# Mutating a minibinder against urease subunit gamma

The target is bacterial urease subunit gamma.

Target sequence: MILNPIEKEKLFLFMAGELAKQRKEKGLKLNYPEAAAILSCFILEGAREGKSVATLMKEGKHVLTADDVMEGIPEMLDHIQVEATFPDGTKLVTIHDPIQ

Starting binder: DEEALRRLRRLFEEGEEEFERLLEEVGEAFRRTFGGEPDRLYRLVRSWFRQFANRFLKRVLRRDGERAIARATPELNEFFEWLRDLKEYIERQ

Predicted complex (target, then binder):
């Protein structure tokens, strides 16, 4: 079966996000790409649900805490930027300092 | 300062070669399992790696460069291990 580009990106992020969530559920500290995957999935799902960019930027700061990630990750992942499809079009979402 | 920056640049140049090789392996696993071209996933993961590398470069400019370099090697290895884990996860689907 051949996936279109949107289906491939969604499937990839789903897998990356699920792997990171399984690690977090086991109590392991997340590394950089795992944190990035979870945050990216949050943005993509929220956009599909029709949340506004402003809402995603506010709520995105509460997806992961510093206790969820390895030392140094909050400082290092100082923003996350994802192009997301909303019901009214495609928009670039940037969340600054997403991990507290 | 200048020496620390050169060492960090070399570290990430060599790390970028390893990153690209591992990312290609993930893409090959994706193509074998699901078919198709994974171009968009490459762009996203590359953006994460570039931000990660850029952050360490900024740290060298603002802090003890030797400490930043010492932190970069284990964190690069975590990134590479994540790519290996993701490849295996894809292969099991």
């Amino acid at each position: 079966m051949i996936l279109n580009p949107i289906e491939k990106e969604k499937l990839f992020l789903f897998m990356a996000g699920e792997l990171a969530k399984q690690r977090k559920e086991k109590g392991l500290k997340l590394n950089y790409p795992e944190a990035a995957a979870i945050l990216s999935c949050f943005i993509l799902e929220g956009a599909r649900e029709g949340k506004s960019v402003a809402t995603l930027m506010k709520e995105g700061k509460h997806v992961l805490t510093a206790d969820d990630v390895m030392e140094g990750i909050p400082e290092m992942l100082d923003h996350i930027q994802v192009e997301a499809t909303f019901p009214d079009g495609t928009k670039l979402v940037t969340i600054h300092d997403p991990i507290q | 300062d200048e020496e620390a920056l050169r060492r960090l640049r070399r570290l990430f140049e060599e790390g970028e070669e390893e990153f690209e090789r591992l990312l290609e392996e993930v893409g090959e696993a994706f193509r074998r399992t699901f078919g198709g071209e994974p171009d968009r996933l490459y762009r996203l993961v590359r953006s994460w790696f570039r931000q990660f590398a850029n952050r360490f470069l900024k740290r060298v400019l603002r802090r003890d460069g030797e400490r930043a370099i010492a932190r970069a090697t284990p964190e690069l290895n975590e990134f590479f291990e994540w790519l290996r884990d993701l490849k295996e996860y894809i292969e099991r689907q």

All structures and effects here are computed predictions, not experimental measurements.

## Step 1: F30Y/G35Q/E78V/W82R

The binder with F30Y/G35Q/E78V/W82R is predicted to underperform the parent, here the starting design, by a wide margin. In the parent, helix 1 residue F30 lies against target K8, F12 and M15, and loop residue G35 grazes target K8. On binder helix 3, E78 hydrogen-bonds to target N31 and touches M70, while W82 covers target P33 and E34. The variant cannot be placed reliably, so its contacts are unknown. The parent stays.

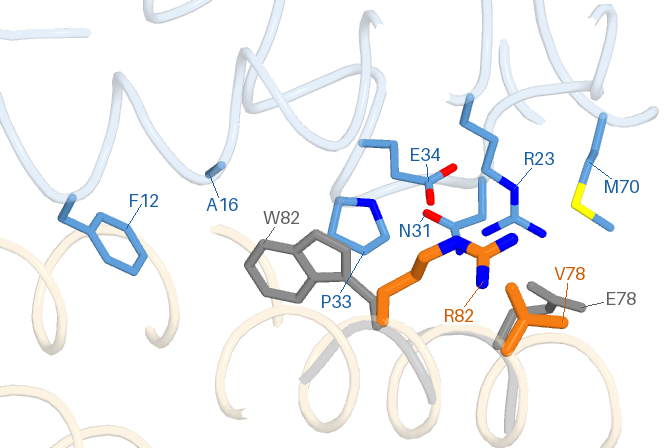
W82R and E78V overlaid on the parent's pose near target N31, P33, E34 and M70, with old side chains gray, new ones orange and target residues blue. Dashes in these pictures mark polar contacts in a single prediction; the text follows the consensus of the predictions, so the two can differ.

## Step 2: W48Y/W82R

The W48Y/W82R variant is predicted to lose much of its affinity. Binder W48, on helix 2, fills a nonpolar patch formed by target L13, P33, A36 and A37. Again no dependable pose emerges. Tyrosine is smaller and arginine is charged, so either could weaken the cover around target P33. Both mutations are dropped.

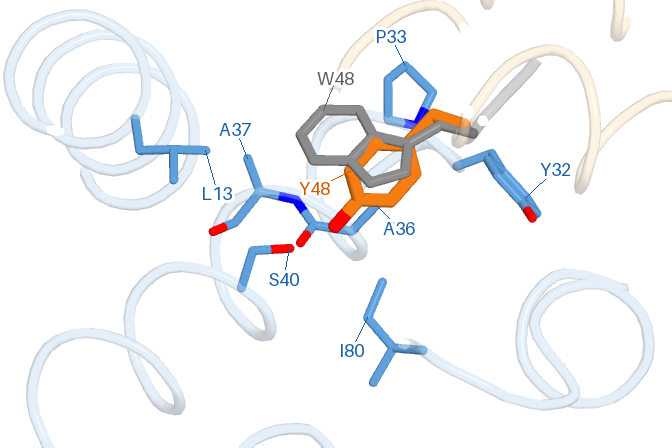
W48Y overlaid on the parent's pose beside target L13, P33, A36 and A37.

## Step 3: F34W/F79V

If F34W/F79V goes ahead, the parent is expected to remain by far the better binder. Binder F34, on helix 1, contacts target L11 and M15, and binder F79, on helix 3, rests on target P33. The variant's pose is unresolved; crowding by tryptophan or a gap left by valine might be responsible. The parent stays.

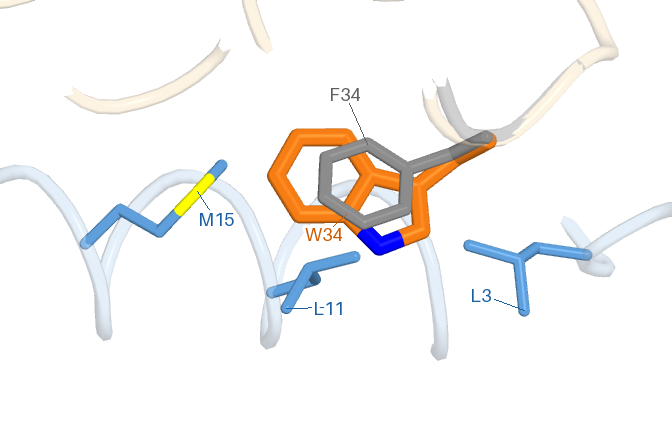
F34W overlaid on the parent's pose near target L3, L11 and M15.

## Step 4: V45L/R59K/Y89H/I90L

Predicted binding under V45L/R59K/Y89H/I90L is impaired. On helix 2, L45 keeps valine's contact with target F12, but K59 loses arginine's salt bridge to target E75. On helix 3, H89 and L90 still touch target M15 and add L19 and F12, respectively. Binder R40 gains a salt bridge to target E9, while binder F34 leaves M15. The losses may outweigh the gains, and nothing is carried forward.

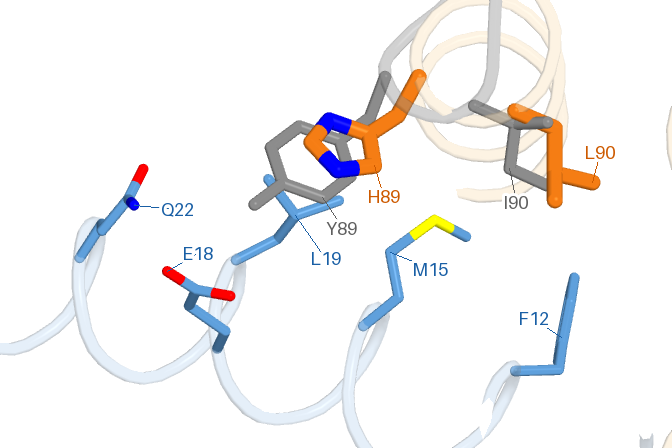
Y89H and I90L beside target F12, M15 and L19.

## Step 5: L41F/R55N/R92E

Binding-wise, the L41F/R55N/R92E variant is predicted to improve. On helix 2, L41 touches target F12, whereas F41 also reaches L13 and makes a backbone hydrogen bond to E9. Binder N55 hydrogen-bonds to the backbone of target M76, where arginine used that of E75. Binder position 92 has no lasting contact either way. Broader nonpolar coverage by the ring is a plausible contributor, though it is not isolated. This variant becomes the parent.

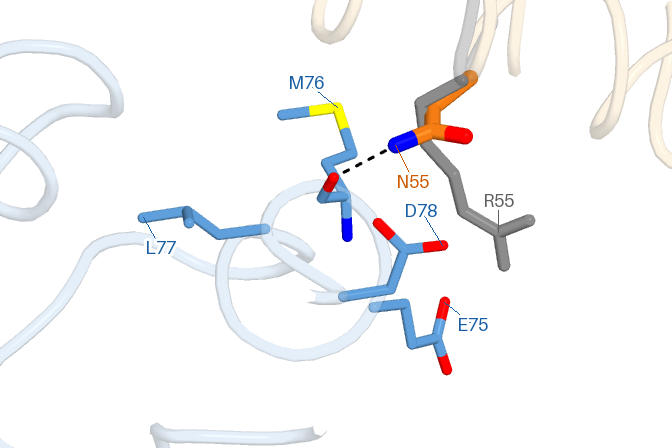
R55N beside target E75, M76 and D78.

## Step 6: E78V/D85Y

The binder with E78V/D85Y falls short of the parent in predicted binding. V78 still touches target N31 but loses glutamate's hydrogen bonds to it and the contact with target M70. Also on helix 3, Y85 trades a salt bridge to target R23 for contact with L19. Binder F30 and F34 both leave target M15, so several losses could contribute. The parent stays.

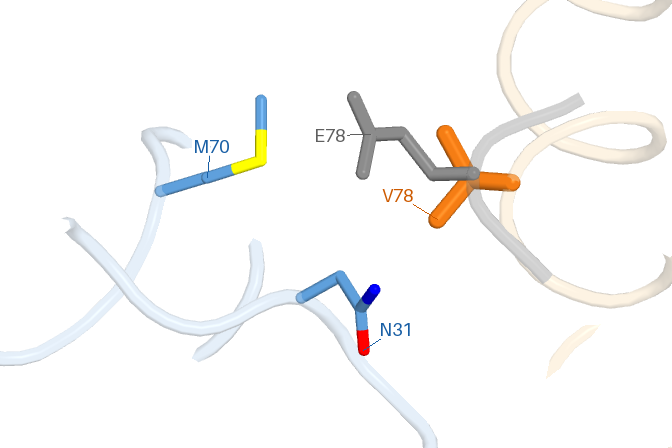
E78V near target N31 and M70.

## Step 7: R40G/E78D

The R40G/E78D variant loses affinity in the model. Glycine at binder position 40, on helix 2, gives up arginine's close contact and backbone hydrogen bond with target E9. Aspartate at binder position 78 keeps the charge but, like valine, loses target M70 and the hydrogen bonds to N31. Side-chain length may therefore matter there. Neither mutation is kept.

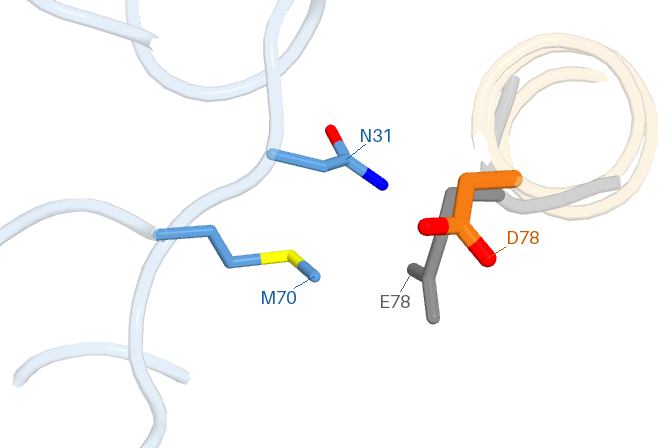
E78D near target N31 and M70.

## Step 8: Y42L/Q51N

With Y42L/Q51N, the parent is predicted to be outperformed. Both sites lie on helix 2, and position 42 has no persistent target contact before or after. N51 keeps glutamine's hydrogen bonds to target Y32 and D78 but drops the one to the H79 backbone. Binder W48 now reaches target I80, and binder R67 pairs with target E71. The shorter amide may allow a closer fit nearby. Both mutations carry forward.

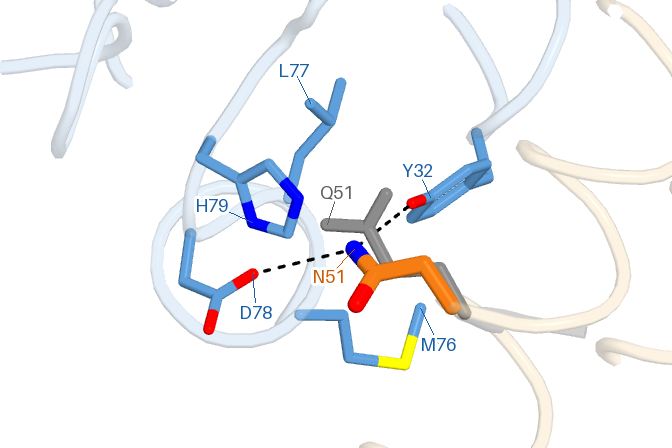
Q51N beside target Y32, D78 and H79.

## Step 9: F56L/R59I/T73V/E78Q

Modelled binding under F56L/R59I/T73V/E78Q is improved. On helix 2, L56 and I59 keep their predecessors' contacts with target M76, and I59 adds target E75, which also forms a salt bridge with binder R62. Binder position 73, on helix 3, stays off the interface. Q78 loses the hydrogen bonds to target N31 but keeps M70, suggesting that reach matters more than those bonds. All four mutations enter the new parent, with no way to divide the credit.

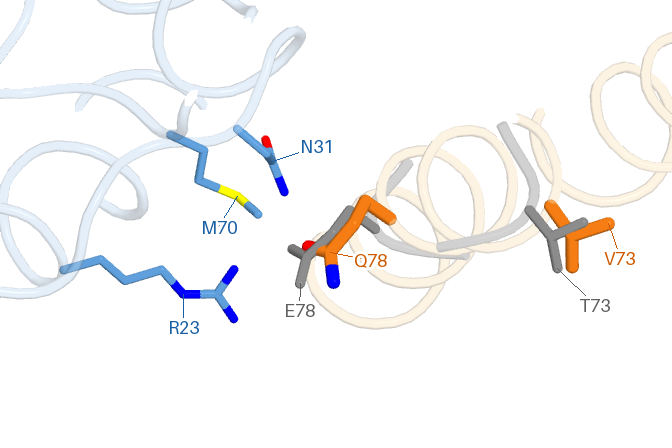
E78Q and T73V with target R23, N31 and M70.

## Step 10: R40D/N51E/I90Q

In predicted binding, the R40D/N51E/I90Q variant is impaired. D40 replaces a salt bridge to target E9 with a like charge and loses a hydrogen bond to the target E83 backbone. E51 touches target H79 but forfeits the hydrogen bonds to Y32 and D78. Q90 keeps target F12 and loses M15. Acids probably suit neither site facing a target carboxylate. The parent stays.

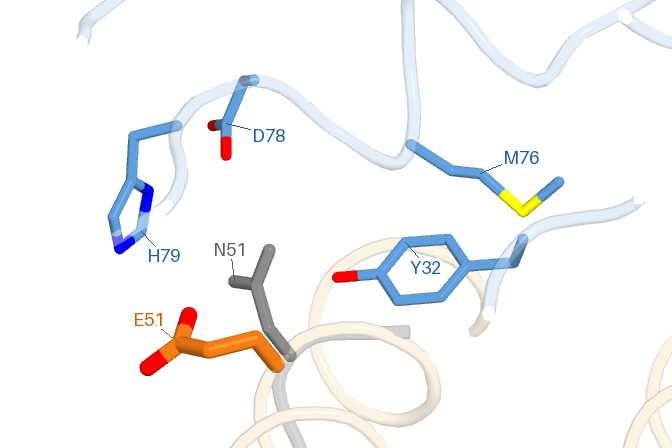
N51E beside target Y32, D78 and H79.

## Step 11: R40K/W48V/Y89F

The binder with R40K/W48V/Y89F is expected to bind far more weakly than the parent. K40 only brushes target E9 despite its positive charge. V48 touches target Y32 and A36, giving up L13, P33, A37 and I80, while F89 preserves tyrosine's contacts with target M15 and L19. The uncovered tryptophan patch is the likeliest main cost. All three are discarded.

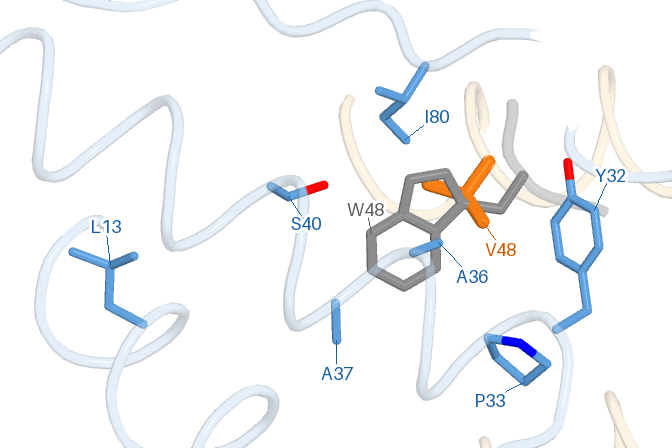
V48 from W48V shown with target L13, Y32, P33, A36, A37 and I80.

## Step 12: E75D/I90V

The E75D/I90V variant roughly keeps its predicted affinity. Binder E75, on helix 3, only skims target E71 and M76, and aspartate makes no lasting contact. V90 loses target F12 and just grazes M15. Those isoleucine contacts appear dispensable, but with no gain the parent stays.

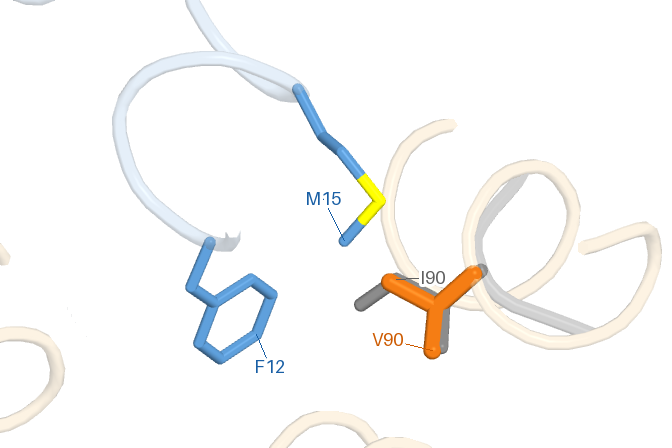
I90V near target F12 and M15.

## Step 13: G36A/L56M

If G36A/L56M is adopted, the parent is predicted to be the better binder. In the loop after helix 1, A36 contacts target P5, where glycine only grazed K8. M56 touches target M76 as leucine does. These contacts do not explain the decline, though binder F30 and F34 leaving target M15, and F34 leaving L11, might. The parent stays.

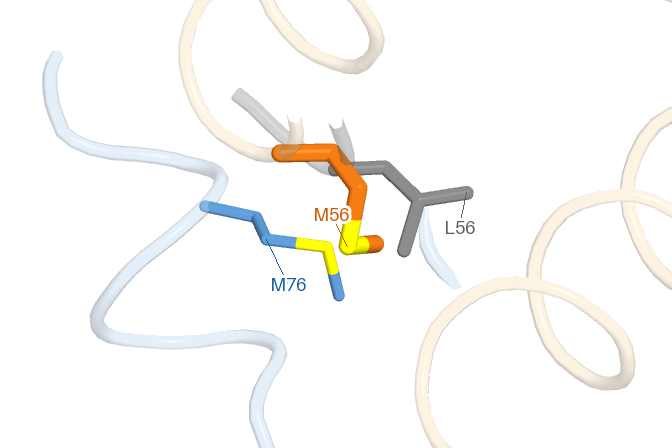
L56M beside target M76.

## Step 14: F41L/W48K

Computed binding under F41L/W48K is severely impaired. The pose shifts, and L41 meets target M15 instead of F12, L13 and A16. K48 makes only glancing contacts, among them target Y32, A36 and I80. A flexible, charged side chain seems a poor substitute for a broad ring on this patch, although both mutations remove aromatic surface. Neither is kept.

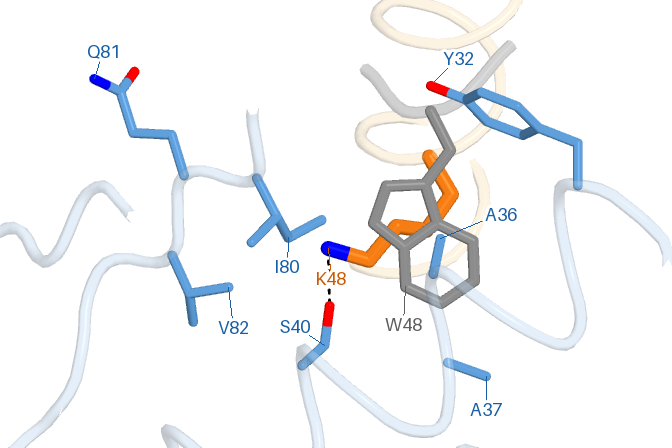
W48K near target Y32, A36, S40 and I80.

## Step 15: F52M/D85E

For predicted binding, the F52M/D85E variant is about unchanged. On helix 2, M52 keeps phenylalanine's contact with target Y32 but loses M76. E85 gives up the salt bridge to target R23 and sits near the like-charged target E34. The contacts do not show why this costs so little. The parent stays.

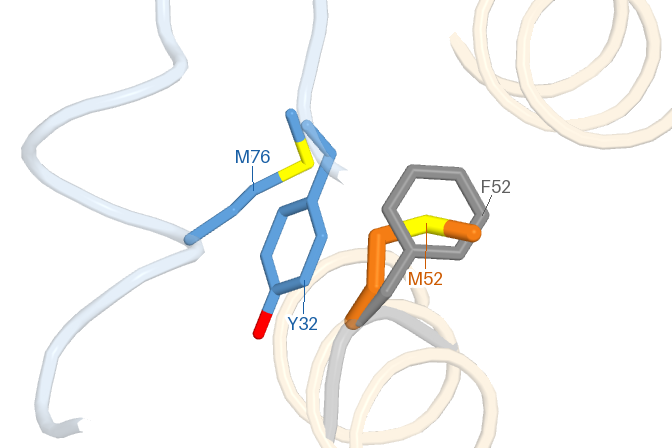
F52M beside target Y32 and M76.

## Step 16: G36V/W82F

The binder with G36V/W82F is predicted to outbind the parent. V36 lies against both target P5 and K8, where alanine reached only P5. F82 keeps tryptophan's contacts with target P33 and E34 and adds A16. Binder F41 extends to target E9 and K10, though binder W48 loses target I80 and binder D85 loses target R23. Better nonpolar fit at either mutated site could explain the gain. This variant becomes the parent.

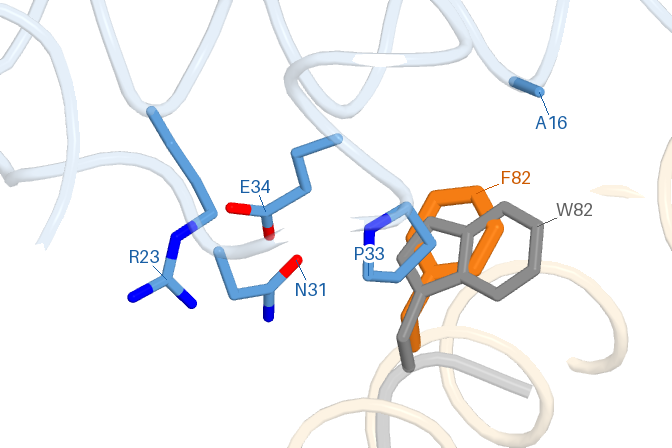
W82F beside target A16, P33 and E34.

## Step 17: F79I/Q93L

The F79I/Q93L variant suffers a large loss of predicted affinity. I79 still contacts target Y32 and P33, and the binder's terminal L93 still contacts target M15, so the mutated sites offer no clear explanation. Binder F41 does lose target E9, K10 and L44. Both variants lacking the ring at binder position 79 fare very poorly, hinting that it supports the fit. The parent stays.

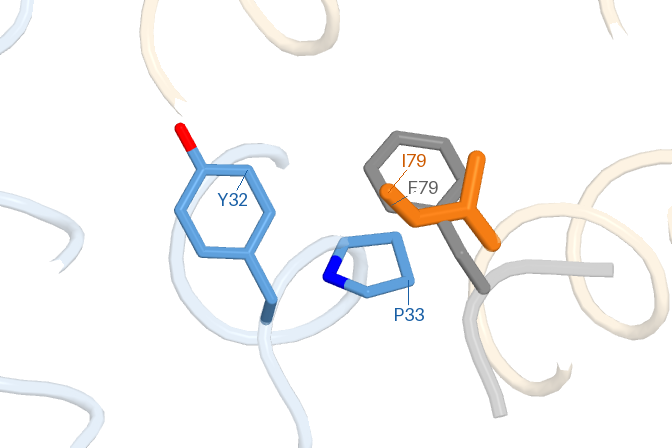
F79I beside target Y32 and P33.

## The resulting design

The best design is the step 16 variant, carrying G36V/L41F/Y42L/Q51N/R55N/F56L/R59I/T73V/E78Q/W82F/R92E. It is predicted to bind far better than the start, with a confidently modelled interface.

Final sequence: DEEALRRLRRLFEEGEEEFERLLEEVGEAFRRTFGVEPDRFLRLVRSWFRNFANNLLKIVLRRDGERAIARAVPELNQFFEFLRDLKEYIEEQ

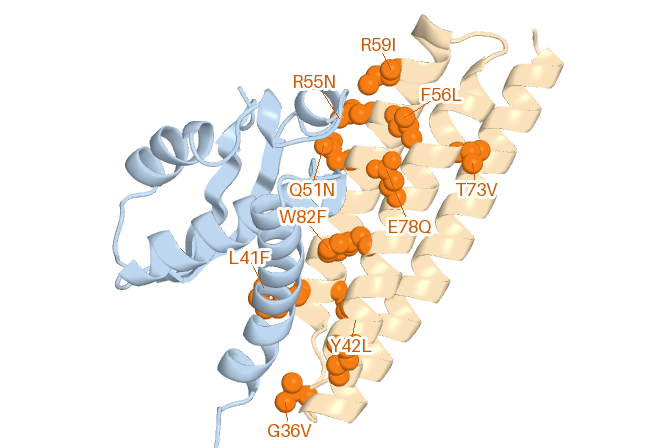
The final complex, with the target pale blue, the binder pale orange and side chains that differ from the start as orange spheres.

## What this target wants

The predictions favor broad nonpolar coverage of the target's helices. Binder W48 covers target L13, P33, A36 and A37, flanked by binder F79 and F82 around P33. Binder F30, F34, F41 and L86 cover the target surface around L11, F12 and M15, and binder V36 extends the contact to target P5 and K8.

Near target M76, the models favor nonpolar binder residues at 52, 56 and 59, with neutral amides at 51 and 55 hydrogen-bonding to target Y32, D78 and the M76 backbone. They also favor arginine at binder 40 near target E9, arginine at binder 62 against target E75, and a side chain at binder 78 long enough to reach target M70. Binder positions 52, 85 and 90 appear to tolerate some conservative changes.

The predictions argue against replacing binder W48 or F79, placing arginine at binder 82, or putting acids at binder 40 and 51. Every step combines mutations, so these preferences are inferences, best supported where several variants agree.